Scientist: The surface this nanobody covers is a mostly helical patch of an acyl carrier protein from Streptomycetaceae, where glutamates sit among valines and leucines.

The target is: MDTGTHASTGTDTGTRSAPRTSADPQSGTGPGEAGRAERRTRIRDVAAAVFSADPAAVEAATDFEHDLDADSLLAVEFVVELEKALGVPLEVEQIPRLMSGLDRAYDEIARTAGW

The starting binder is: QVQLQESGGGSVQPGGSLTLSCAASGYTFSDYNMGWFRQAPGKENEGVAAIYARRGRTTYADSVKGRFTISRDNAKDTVYLRMNSLKPEDTAIYYCASGKPGQRLFSNPDYWGQGTQVTVSS

The predicted pose of the binder on its target:
Amino acid sequence: MDTGTHASTGTDTGTRSAPRTSADPQSGTGPGEAGRAERRTRIRDVAAAVFSADPAAVEAATDFEHDLDADSLLAVEFVVELEKALGVPLEVEQIPRLMSGLDRAYDEIARTAGW
Amino acid sequence: QVQLQESGGGSVQPGGSLTLSCAASGYTFSDYNMGWFRQAPGKENEGVAAIYARRGRTTYADSVKGRFTISRDNAKDTVYLRMNSLKPEDTAIYYCASGKPGQRLFSNPDYWGQGTQVTVSS
């Protein structure tokens, strides 16, 4: 009878889980779902501030010029504020893609920055 | 603290030219985005032109593109608006404006000059 080998080895199954909470720290803006979501949210918040729009309206928009009443002055300001917020050099010829909704803006910035 | 003073306004006939100046003090001028707004009688303020500190990028309202040129002289802490081919609809009080250091200009201007009148009439 092997009492010294009593497997309260629920250890292998029951005691190994260090719980991970949904609040686990994220120490960066790396790639992956959390990093993408954080960067996308940052882009949305820049758009909301520049275009004076609710974040929900930014999320729903597929054309910032028409959906958020953005003109050419605000479009250039959006480029300037994105460069500042993300540290990514952007050019005014990218405006059509940057203004075509959050997912297309993310993709254009990611292509430029090599995310 | 930040002070913006416009000059160069006046009356001119249609097709004429004016150059506005805005002298800035109370901050490190080269760090600030600078712009011009205008307000015609009975109308809301509208943005006219901006020059951004980062990379010197400029932008213009569609109604003035090709006619107006914004520039800055960091040695004189001054921004300029050269206005050519003036039309009666350009008649307005023109304001120099700036954001706080590192802040947005057109979506949130924080500092304004006193304004200078431009009148375009026969």

What holds them together?

Colleague: The binder's CDR2 reaches target E83 with three arginines, while its CDR3 hydrogen-bonds around target E77. Numbering runs sequentially along each chain, with no antibody scheme. Every structure and binding effect here is calculated, not measured.

Scientist: The first candidate has L105V and S107Y in CDR3. What do you predict for target engagement?

Colleague: Probably much weaker engagement. Both original residues hydrogen-bond to target E77 through their backbones, and S107 adds a side-chain bond while resting against target V50. The variant has no reliable pose, but tyrosine may be too bulky for the serine's place.

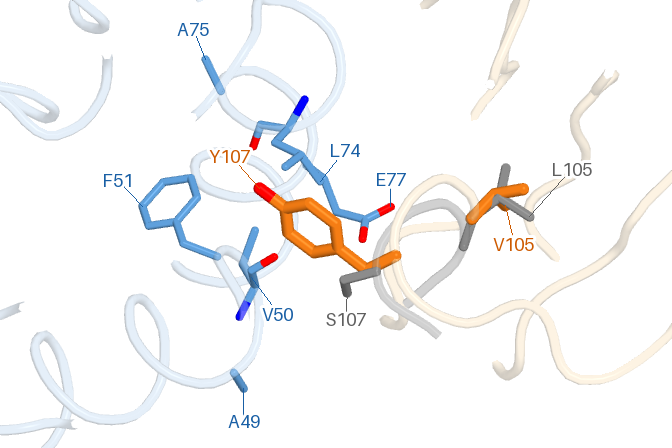
S107Y and L105V overlaid on the earlier pose near target V50 and E77, with old side chains gray, new ones orange and target residues blue. Throughout, dashed lines are the polar contacts of just the one model drawn; some don't hold up in repeat predictions, and the text doesn't count them.

Scientist: How do you rate R54K, R55D and L105I?

Colleague: Very harmful, most likely. In CDR2, R54 forms a salt bridge with target E83, and R55 with both E83 and E91. Aspartate might be repelled there, though with three mutations and no dependable placement, the cause stays open.

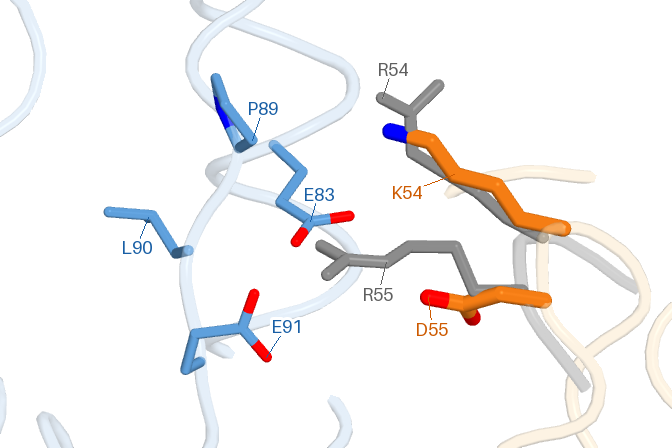
R55D and R54K overlaid on the earlier pose beside target E83 and E91.

Scientist: Sum up R54Y with R57G.

Colleague: Reduced predicted binding. R57 lies against target V76 and V92, pairs with E83 and hydrogen-bonds to the L90 backbone. Glycine has no side chain for any of that, and tyrosine at 54 is uncharged. No convincing complex emerges.

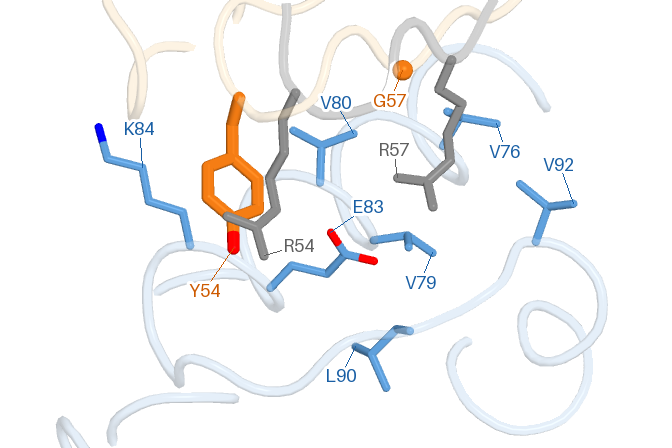
R57G and R54Y near target V76, E83, L90 and V92.

Scientist: Does L105F with S107L raise binding?

Colleague: It doesn't; predicted binding falls sharply, and the binder's position is uncertain. Leucine lacks the hydroxyl that S107 offers target E77. L105 touches the target through its backbone, so any effect of phenylalanine could come through loop shape.

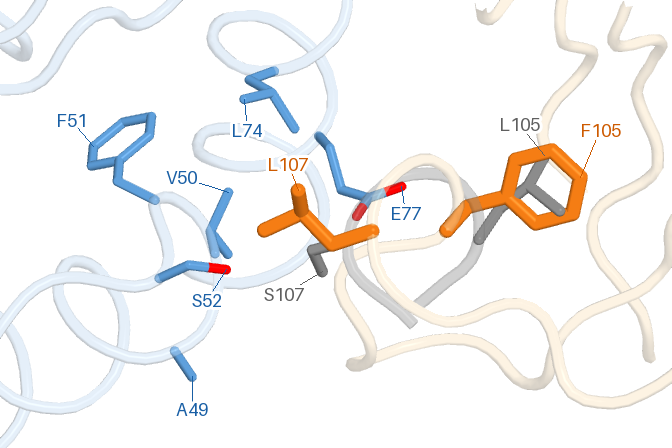
S107L and L105F overlaid on the earlier pose near target V50, L74 and E77.

Scientist: What do you expect from T59F with S107L?

Colleague: Probably far weaker engagement, without a settled pose. T59, in CDR2, nestles against target L73 and V76, where a ring may not fit. But S107L again removes the hydroxyl, so I can't single out T59F.

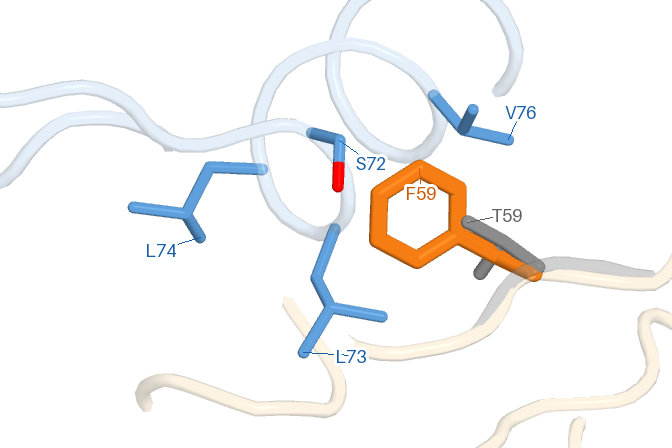
T59F overlaid on the earlier pose beside target L73 and V76.

Scientist: Your rating for Y52F and R104K?

Colleague: Harmful, most likely. Y52, in CDR2, lies on target E77 and V80 and hydrogen-bonds to E77, which phenylalanine's side chain cannot do. R104, in CDR3, spans target V50, E77 and E81, and lysine may cover less. These are inferences, since the new arrangement is unresolved.

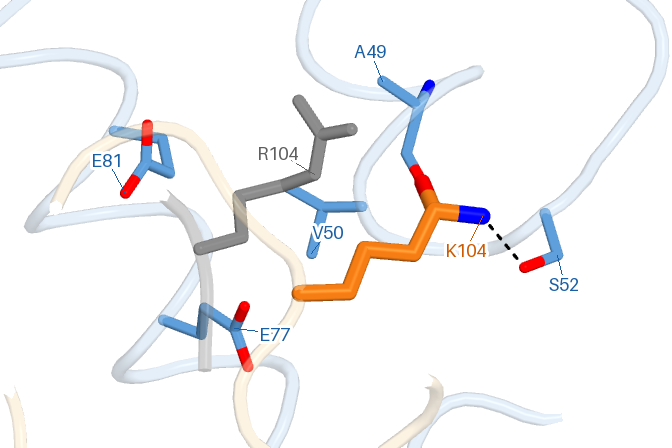
R104K near target V50, E77 and E81.

Scientist: Summarise F106Y with S107D.

Colleague: Greatly reduced binding is expected. F106, in CDR3, rests on target L73 and bonds to E77 through its backbone. Tyrosine adds polarity near that leucine, and aspartate at 107 would face a like charge on E77. Either could matter, and there is no trustworthy pose to check.

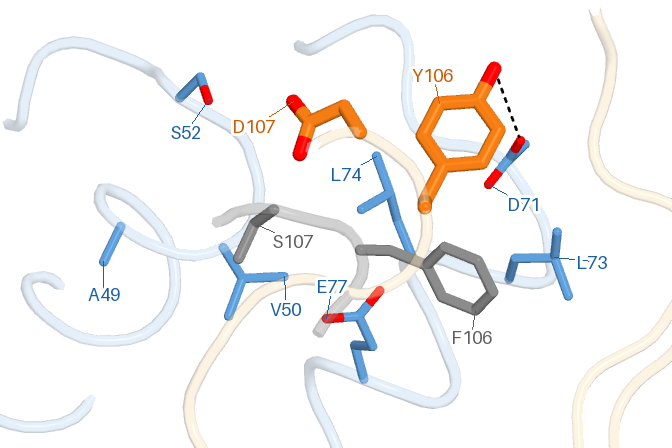
F106Y and S107D near target V50, L73 and E77.

Scientist: Do R57Y and F106G increase binding?

Colleague: They don't; the prediction is lower, with no clear docking position. Tyrosine cannot keep R57's salt bridge to target E83, and glycine removes the side chain covering target L73, perhaps loosening the loop too. The starting design remains the current lead.

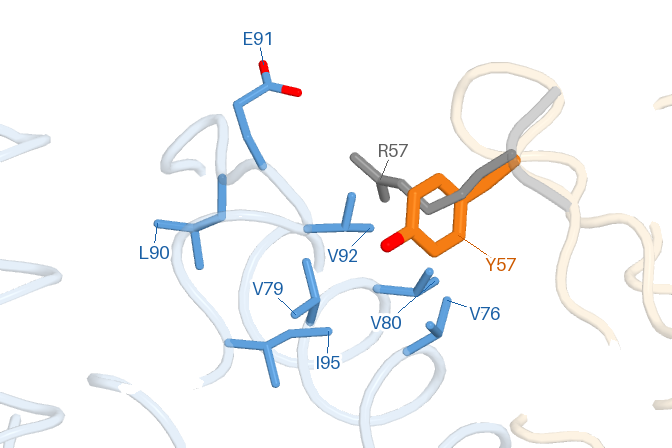
R57Y overlaid on the earlier pose near target V76, L90 and V92.

Scientist: What is the forecast for R54V with F106L?

Colleague: Probably stronger engagement, making this the current lead. L106 keeps the contact with target L73 and the backbone bond to E77, and now also leans on E77. V54 gives up the bridge to target E83 and touches nothing consistently. Elsewhere, R57 loses its packing on target V76, and R104 on E77. Leucine may fit this spot better than a ring, but the two mutations share the credit.

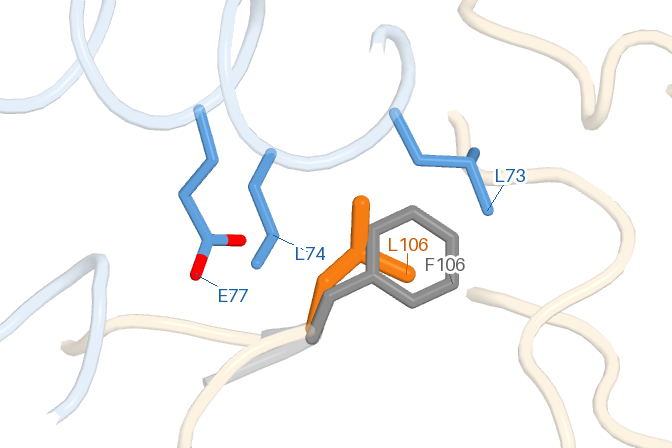
F106L beside target L73, L74 and E77.

Scientist: On that background, rate R55K, R104K and S107I.

Colleague: Harmful, most likely. K55 keeps both salt bridges but loses the bond to the target L90 backbone. K104 holds target A49 and E81 but releases V50. I107 still touches target V50, yet both of the serine's bonds to E77 are gone. L106 gains target L74, which apparently doesn't compensate.

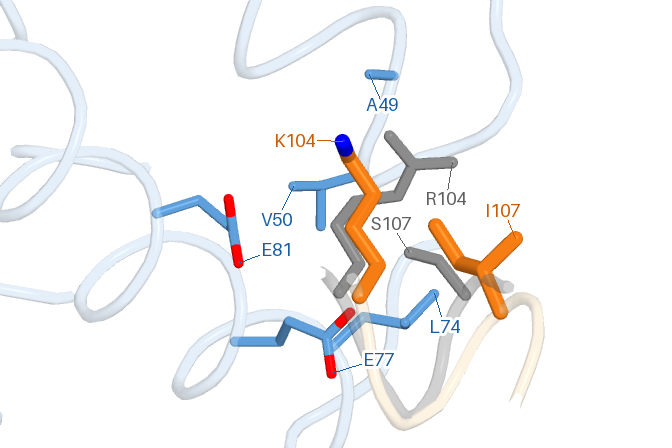
R104K and S107I near target A49, V50, E77 and E81.

Scientist: Give me the consequence of R55H with L105N.

Colleague: Much reduced predicted binding. Histidine is shorter than R55 and mostly neutral, so it is unlikely to bridge target E83 and E91. Asparagine could disturb the turn that presents the backbone of 105 to target E77. The modelling can't place this variant securely enough to tell.

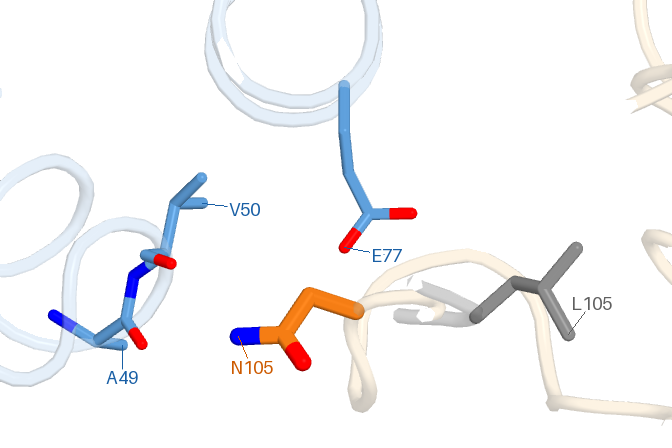
L105N overlaid on the earlier pose near target A49, V50 and E77.

Scientist: Does Y52K with L106D raise binding?

Colleague: It doesn't; it is expected to lower it severely. The pose is undetermined, but both mutations put charges against greasy residues, with lysine replacing the ring on target V80 and aspartate replacing the leucine on target L73. The aspartate would also neighbour target E77.

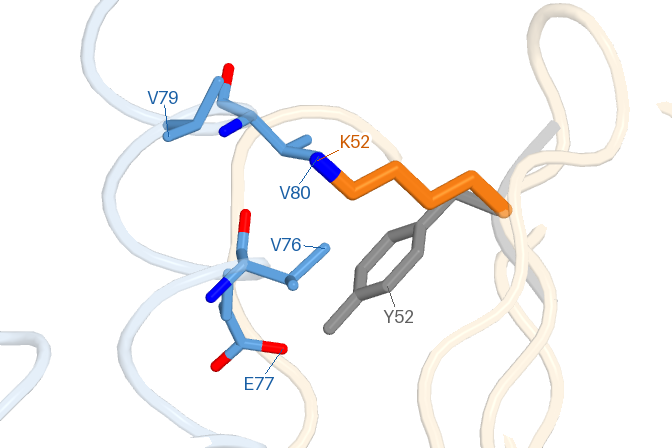
Y52K overlaid on the earlier pose near target V76, E77 and V80.

Scientist: Predict the effect of Y52N with R57Y.

Colleague: Probably much weaker engagement, with no credible binding geometry. Asparagine offers little of Y52's cover for target E77 and V80. In the current lead, R57 pairs with target E83 and E91 and bonds to the L90 backbone, a job that seems unsuited to tyrosine.

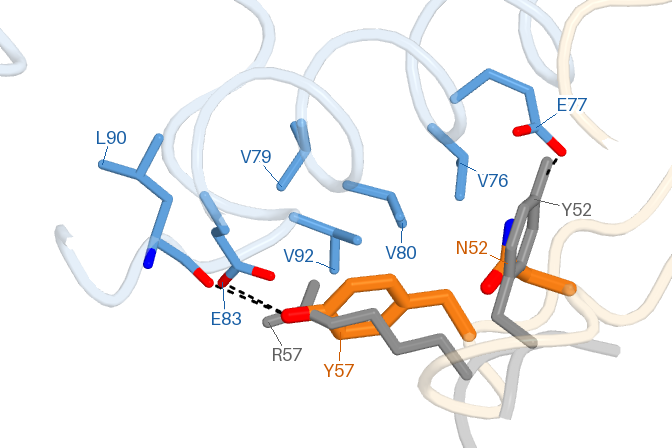
R57Y and Y52N near target E77, V80, E83 and L90.

Scientist: How would you judge R55G, Q103G and L106I?

Colleague: Beneficial, most likely, and this becomes the current lead. I106 keeps the backbone bond to target E77 and lies against L73, E77 and now L74, while R57 regains target V76. Position 103, in CDR3, only grazes target E81 and K84 before and after. G55 loses both salt bridges and the bond to target L90, so those are evidently dispensable in this combination. Better packing may explain the gain, though no mutation is isolated.

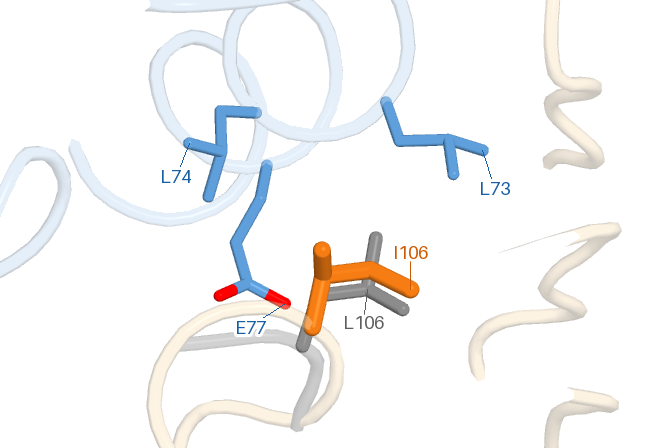
L106I beside target L73, L74 and E77.

Scientist: Summarise Y52L, G103L and S107A.

Colleague: Sharply reduced binding is predicted, and no firm pose forms. Leucine at 52 removes the ring over target V80, and both it and A107 lack the hydroxyls that bond to target E77. Leucine at 103 might also restrict the loop.

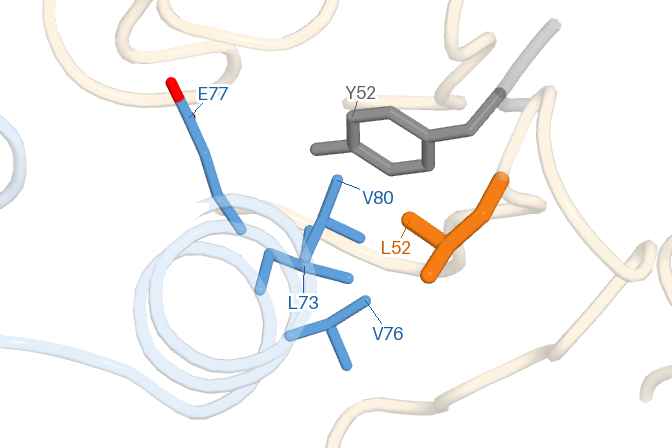
Y52L near target V76, E77 and V80.

Scientist: Do Y52W and G102A raise binding?

Colleague: They do, in the prediction, and both are carried forward. W52 loses tyrosine's hydrogen bond to target E77 but covers V76 as well as E77 and V80, while R57 lets go of V76. In CDR3, A102 keeps glycine's backbone bond to target K84, and the backbones of P101 and G103 now bond to it too. The broader ring, a steadier loop or both could be responsible.

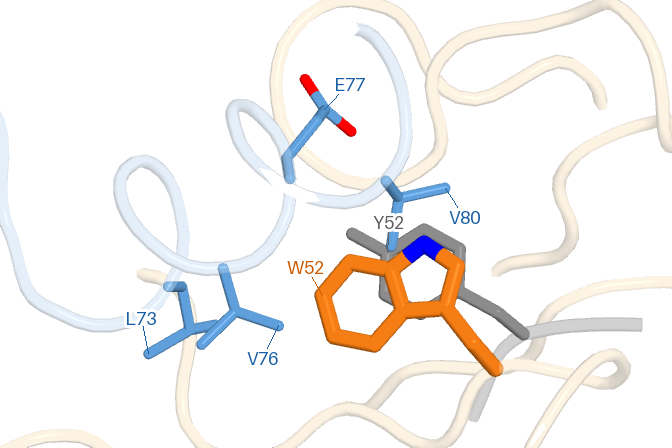
Y52W near target V76, E77 and V80.

Scientist: Which design is best overall?

Colleague: That one, which carries Y52W, R54V, R55G, G102A, Q103G and F106I relative to the start. Its predicted binding is far better, and its interface is modelled with confidence.

Its sequence is: QVQLQESGGGSVQPGGSLTLSCAASGYTFSDYNMGWFRQAPGKENEGVAAIWAVGGRTTYADSVKGRFTISRDNAKDTVYLRMNSLKPEDTAIYYCASGKPAGRLISNPDYWGQGTQVTVSS

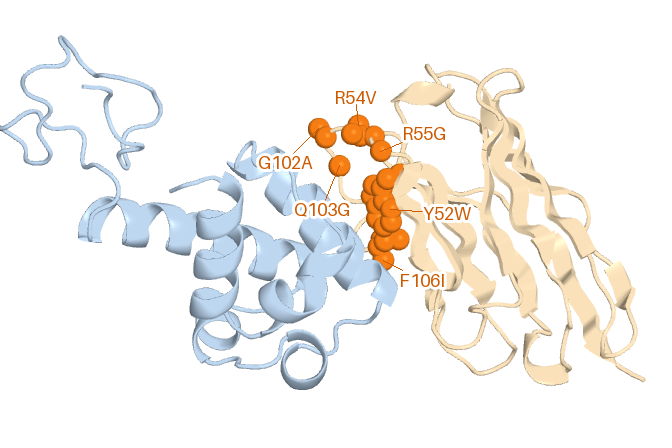
The final complex, with the target pale blue, the binder pale orange and side chains that differ from the start as orange spheres.

Scientist: So what does this target want from a binder?

Colleague: The predictions favor a CDR3 that surrounds target E77 with backbone bonds from 105 to 107, plus the hydroxyl of S107. They favor a branched aliphatic side chain at 106 against target L73 and L74, and tryptophan at 52 over V76, E77 and V80. Small residues at 102 and 103 accompany the backbone bonds to target K84. Around that core, R57 pairs with target E83, R104 lies along A49, E77 and E81, T59 touches L73 and V76, and framework D62 bonds to S72.

The predictions discourage replacing S107, L105 or R57, putting lysine at 104, shrinking 52, or making 106 polar or tiny. Every candidate with such a change fares worse, though always alongside other mutations. Despite the acidic surface, 54 and 55 need not be positive, since valine and glycine serve there in the best predicted design.